The target is a 2'-5' RNA ligase from Pseudonocardiaceae: MHALVVFFDAEADNAVRGLWRRIGTRSELPPHLTYAAAGTIGPKVRAELREDLSRLWLPDVWLHTLSATENTLQLGAIVDSELLAVHSAVHDVLAGRVKHPNAQHLPGNWVPHCTLLNGEDAEVKTAFAELHPITPIRAKAEEMAIVDTQTGAIDPLRNASTAPR

The starting design is an 88-residue minibinder: GEPRHYVPSKNGNVLFQLQDAEGNRYLFYYRADKNEAFFLGKDRKKYEVKPKDFSEVLDALYEIVKNSGDEEFIKEFVELSEKIKKRQ

Predicted complex (target, then binder):
Amino acid sequence: MHALVVFFDAEADNAVRGLWRRIGTRSELPPHLTYAAAGTIGPKVRAELREDLSRLWLPDVWLHTLSATENTLQLGAIVDSELLAVHSAVHDVLAGRVKHPNAQHLPGNWVPHCTLLNGEDAEVKTAFAELHPITPIRAKAEEMAIVDTQTGAIDPLRNASTAPR
Amino acid sequence: GEPRHYVPSKNGNVLFQLQDAEGNRYLFYYRADKNEAFFLGKDRKKYEVKPKDFSEVLDALYEIVKNSGDEEFIKEFVELSEKIKKRQ
Repeated sequence: MHALVVFFDAEADNAVRGLWRRIGTRSELPPHLTYAAAGTIGPKVRAELREDLSRLWLPDVWLHTLSATENTLQLGAIVDSELLAVHSAVHDVLAGRVKHPNAQHLPGNWVPHCTLLNGEDAEVKTAFAELHPITPIRAKAEEMAIVDTQTGAIDPLRNASTAPR
Repeated sequence: GEPRHYVPSKNGNVLFQLQDAEGNRYLFYYRADKNEAFFLGKDRKKYEVKPKDFSEVLDALYEIVKNSGDEEFIKEFVELSEKIKKRQ
């Protein structure tokens, strides 16, 4: 499986890794937000992403809430109109050009987040209790990449730009 | 500041991300399949733009783009804006 992800600035990255240490999480990948996932994202569409991303500012990611499912604990990102527009624009490049697109990351279905733990229900409940309440993390999207979730390989697309404030 | 945009895919959608000389950010996102658009200005609130108002909004954004000094972006902005206007 391939995923299109953003990585965070050093301060936000360190803050998430601090949460990982408190609950014993180990990960081959840095903290990240996933924009899209598919069975295969091939080299031709990667080239198109590189070209198009040179013209796009990626919005900041505000990791605001601690949320859980039966098997996951995550930081939920605040959803605003610019984040959704950029997400939709990224999917305009991917649509019809990837194998087995992951439905949960498609426009209309996307719940943006940064994963803290994958585990059994009891582990998730224990980790939630350990971390609650969290301090929200304002993250800058510093780099965008394609990751191979089976090998851990990272194919950088480019450094993402942020808008001046 | 440097204006930015995303060149549309084959579906005709257009995203403009713009910044004026004072640092204010603007966004215009057009969905071709529904002929819908929204705009974000200085207050960062979402304003739906009705088709009858597309030209007015795009013309206002052109004032920012023409002052960018980026001739290639200016040309591209005009071409994409005209495509949107002609679909009306």

The site on the target combines a loop carrying R55, L56 and W57 with a helical face running from S81 to V93. Small nonpolar residues, A85, V86 and A89, occupy the middle of that face, between the acids E82 and D92. The binder meets this surface mainly with four strands and their loops.

Structures and outcomes here are computed, not measured, with each effect on binding inferred from how the interface rates in a predicted complex. Each variant is made from the best design so far, the incumbent, and compared with it.

The first swap, L15Q, ranks far lower than the starting design. On binder strand 2, leucine rests against the target's A85 and V86. Glutamine keeps A85 and hydrogen-bonds to its backbone but leaves V86, suggesting that a polar amide is poor compensation for nonpolar contact on this patch.

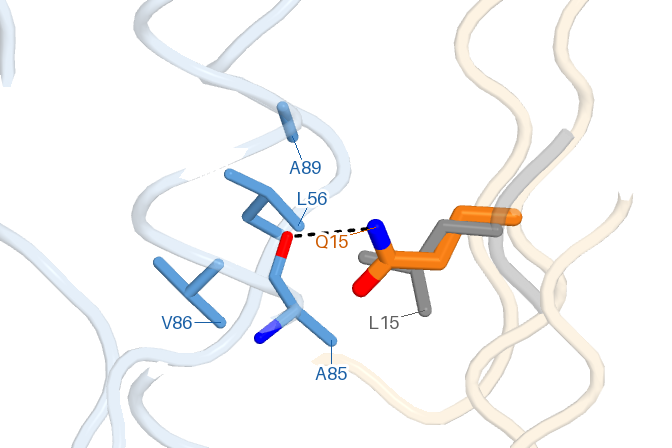
L15Q is shown with target L56, A85, V86 and A89, the old side chain in gray, the new in orange and the target residues in blue. In every panel, a dashed line is a polar contact in that particular model; the text follows the consensus of the predictions, so the two can differ.

Y6N+Q17L is expected to reduce affinity sharply. On strand 1, tyrosine reaches target D52, L56, A89 and V93, whereas asparagine only grazes D52. On strand 2, leucine cannot make glutamine's hydrogen bonds to the target's E82 and W57 backbone. Either loss could be responsible.

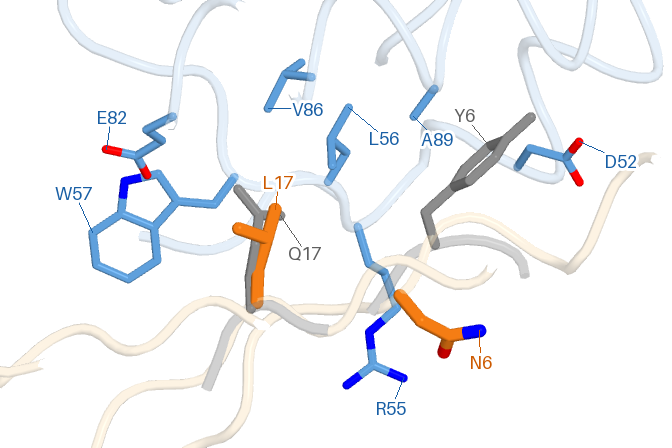
Y6N+Q17L appears among target D52, L56, W57, E82 and A89.

With N11R, the ranking is about the same. This binder loop residue trades a hydrogen bond to target D92 for one to the backbone of target A95, apparently an even exchange. The starting design remains the incumbent.

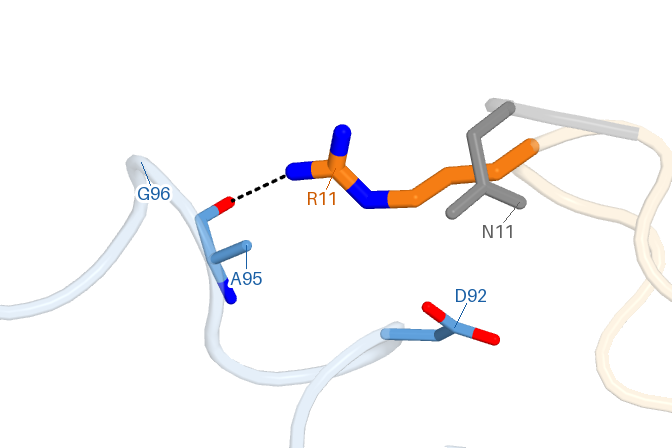
N11R is drawn beside target D92, A95 and G96.

Y6M leaves the modelled interaction essentially unchanged and is not kept. Methionine gives up tyrosine's hydrogen bond to the target's A89 backbone but lies against target L53, L56 and A89. A flexible nonpolar chain seems able to stand in for the ring.

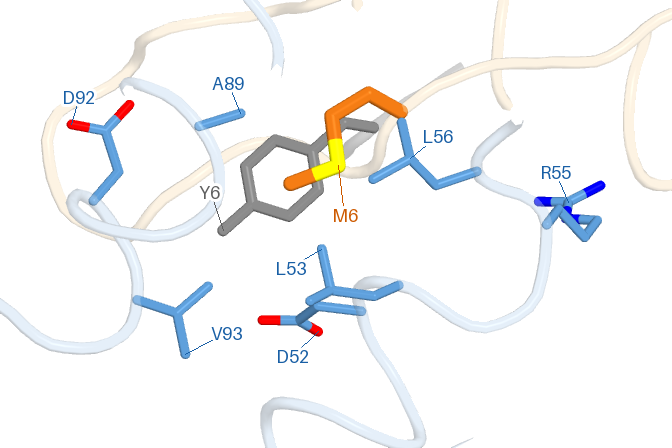
Y6M is shown with target D52, L53, L56, A89 and V93.

Y6F+R25Y is expected neither to help nor to hurt. Phenylalanine retains tyrosine's packing without its hydrogen bond, again suggesting that the hydroxyl is dispensable. On strand 3, the new Y25 stays against target W57 and replaces arginine's salt bridge to target E82 with a hydrogen bond and packing. Neither swap goes forward.

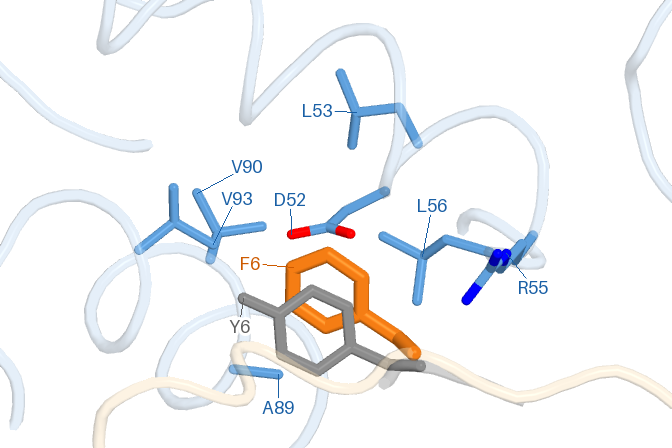
Y6F appears with target D52, L56, A89 and V93.

N11D+F38V ranks about level with the incumbent, which stays. The binder loses the hydrogen bond from N11 to target D92 and, on strand 4, the contact of F38 with target S81. Neither replacement finds a steady partner, so these contacts appear nonessential, although new packing elsewhere may compensate.

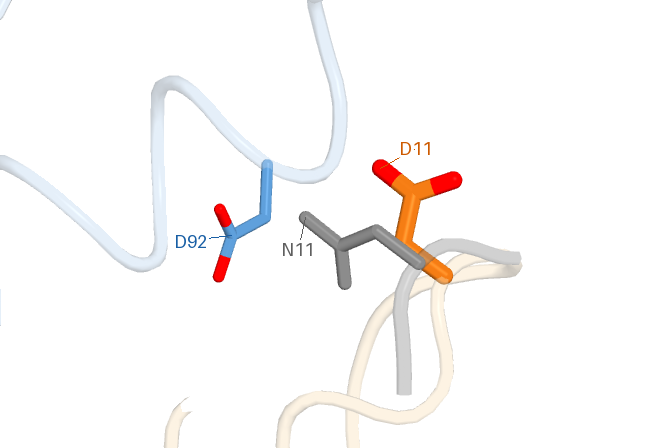
N11D is drawn with target D92.

By the model, H5Y+Q19K is about as likely to bind as the incumbent. On strand 1, tyrosine exchanges histidine's hydrogen bonds to target R55 for broader contact with target D52, R55 and L56. On strand 2, lysine only brushes target W57, against which glutamine had rested. The binder shifts position without net benefit, and the variant is set aside.

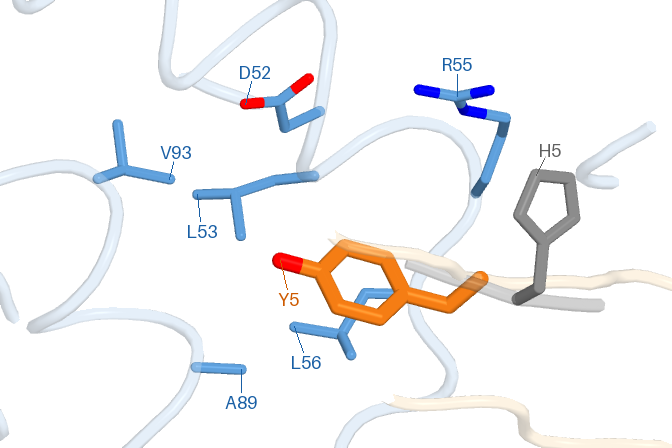
H5Y is shown near target D52, R55 and L56.

H5N+F38L ranks higher and becomes the incumbent. Asparagine hydrogen-bonds to the backbone of target R55 and contacts both R55 and W57, while leucine only skims target S81 and A85. Elsewhere, binder P3 takes over from R4 against target W57, L15 takes over from Y6 against target A89, and L27 gains target A85. The benefit may lie in this resettling, and cannot be assigned to either swap alone.

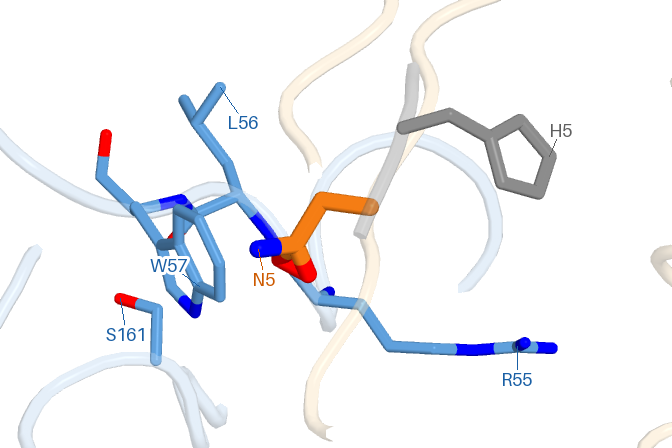
H5N appears beside target R55, L56 and W57.

F73D is expected to enhance affinity, and it joins H5N+F38L in the incumbent. The position lies on binder helix 2, where neither side chain has a lasting contact with the target. Binder N5 even loses its hydrogen bond to the target's R55 backbone and its contact with W57. The contacts do not explain the gain.

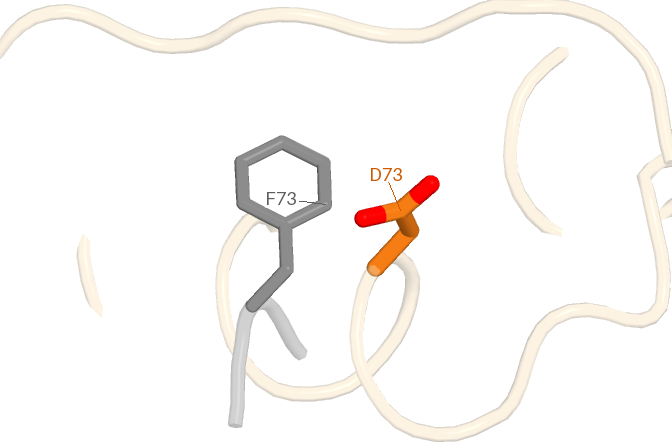
F73D is shown with no target residue near enough to draw.

The modelled interaction gets weaker with V7P+Q19M. Binder V7 lightly touches target D52, L56 and V93, and proline drops the last of these. Methionine lies against target W57 as glutamine did. Proline lacks a backbone NH and may disturb strand 1, but the two effects are not separated.

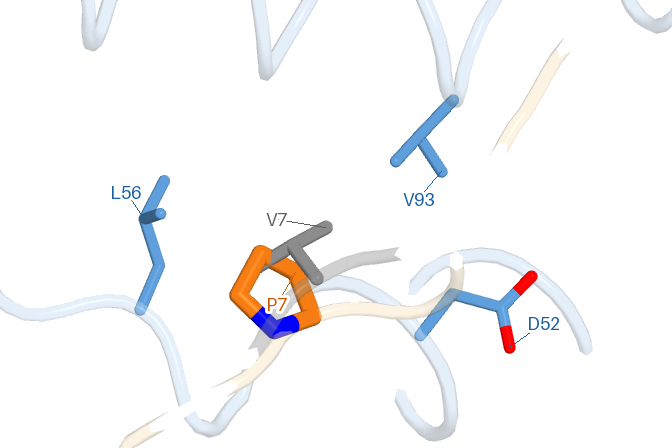
V7P is drawn with target D52, L56 and V93.

E76K makes no appreciable difference to the ranking and is not retained. In the starting design, this helix 2 glutamate forms a salt bridge with target R55, but in the incumbent it has no steady target partner. Lysine has none either, which probably explains why the charge reversal is tolerated.

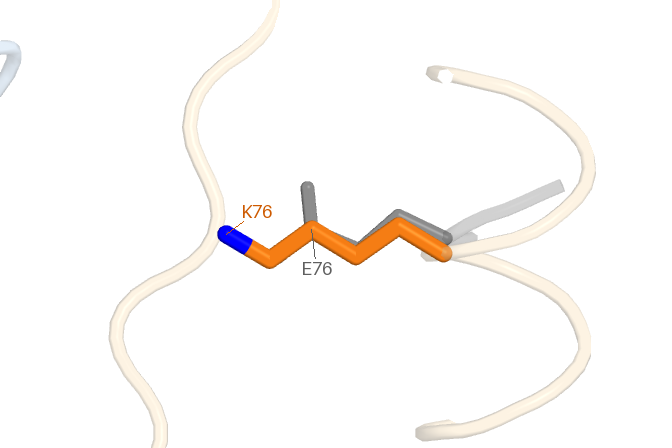
E76K appears without target residues, none being close enough.

Q19E+L27F is much less likely to bind, by the model. Glutamate retains only a glancing contact with target W57, and on strand 3 phenylalanine meets target A85 and V86 where leucine met E82 and A85. The binder shifts, and its S9 and N11 lose their contacts with target D92. The added bulk, the added charge or both may unseat it.

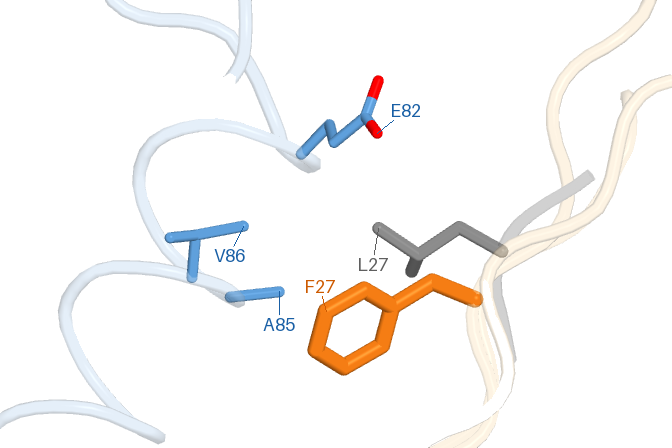
L27F is shown against target E82, A85 and V86.

Q17L, now on its own, ranks far lower. Leucine still lies against target W57 but cannot hydrogen-bond to its backbone, and binder R4 comes near the like-charged target R55. New hydrogen bonds from binder N5 to the same loop do not rescue the variant. The glutamine amide thus appears important, and its loss may also have contributed to the result for Y6N+Q17L.

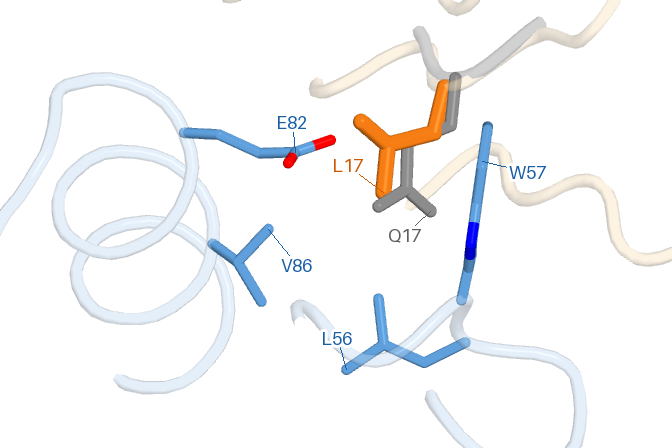
Q17L is drawn among target L56, W57, E82 and V86.

Y29H+K46V is expected to hurt. From strand 3, tyrosine spans target A85, S88 and A89 and hydrogen-bonds to D92, while the shorter histidine reaches only A85. In a binder loop, valine loosens lysine's contact with target S81, and binder L40 also loses target S81 and E82. Thinner coverage of the helix is a plausible cause.

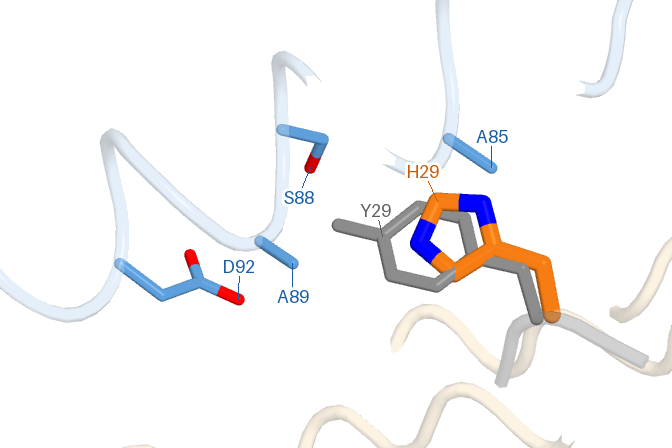
Y29H appears with target A85, S88, A89 and D92.

With N13H+R44A, the modelled interaction gets much weaker. On strand 2, histidine stays against target D92 but lacks asparagine's hydrogen bond, and binder N11 loses its bond to that acid too. Alanine removes the salt bridge from the binder's loop to target E82. Both acids lose partners at once, so their shares of the cost are unknown.

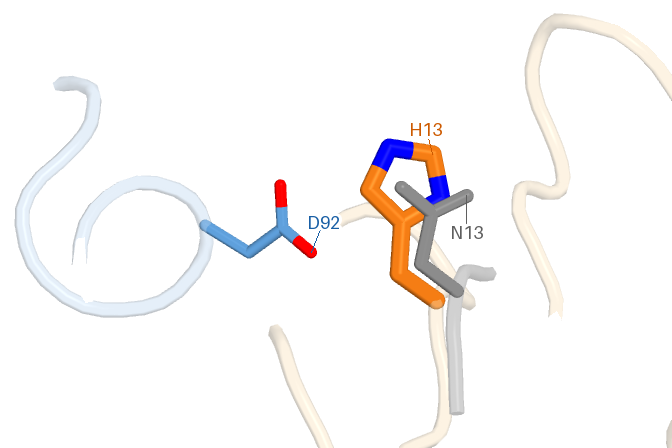
N13H is shown beside target D92.

S9Y+Y29L is expected to reduce affinity greatly. On strand 1, tyrosine adds target A89 to serine's contact with D92, but leucine at position 29 keeps only target A85. The hydrogen bonds from binder Y29 and N11 to target D92 both disappear. The new packing, and a new hydrogen bond from binder R31 to target S88, seem insufficient to compensate.

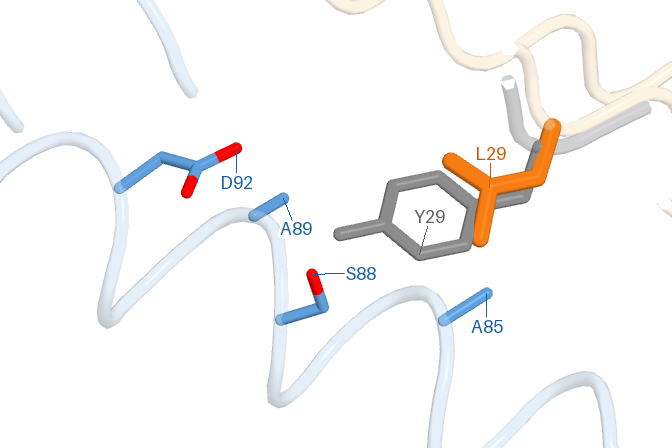
Y29L is drawn with target A85, S88, A89 and D92.

L18R+Y29H ranks far lower than the incumbent. Position 18, on strand 2, scarcely reaches target W57 with either side chain, while histidine again keeps only target A85 among tyrosine's partners. The binder also shifts. Every variant lacking Y29 fares worse, which points to a role for that tyrosine, though each carries a second swap.

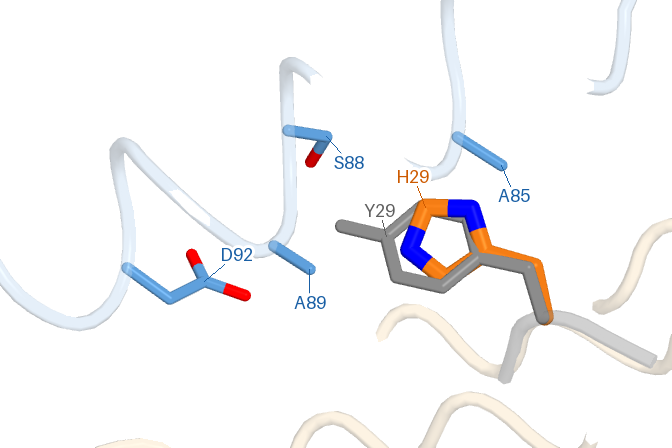
Y29H is shown in this variant with target A85, S88, A89 and D92.

The best design overall is H5N+F38L+F73D, which ranks far higher than the start and has a confidently predicted interface: GEPRNYVPSKNGNVLFQLQDAEGNRYLFYYRADKNEALFLGKDRKKYEVKPKDFSEVLDALYEIVKNSGDEEDIKEFVELSEKIKKRQ

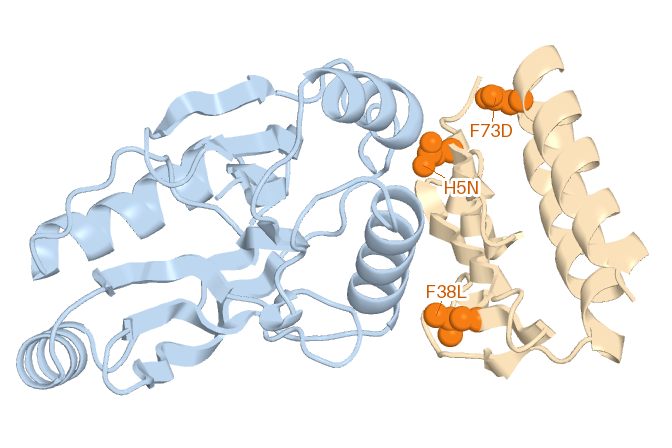
The final complex has the target in pale blue and the binder in pale orange, with the side chains of H5N+F38L+F73D as orange spheres.

The predictions favor a binder that covers the nonpolar middle of the target helix and supplies polar partners around it. The clearest evidence is for a nonpolar side chain at binder position 15, where leucine meets target V86 and A89, and for glutamine at 17, hydrogen-bonded to the target's W57 backbone. Paired swaps suggest, less firmly, keeping binder Y29 and N13 as hydrogen-bond donors to target D92, R44 as a positive partner for target E82, and L27 against target E82 and A85.

The model also prefers binder N5 and L38 together, beside target R55 and S81 respectively, and aspartate at binder position 73, away from the interface. Binder positions 6, 11 and 76 tolerate some variation in the designs where they are tried. The swaps to avoid are L15Q and Q17L and, more tentatively, proline in strand 1, extra bulk at position 27, a shorter side chain at 29, and the removal of partners from both target acids at once.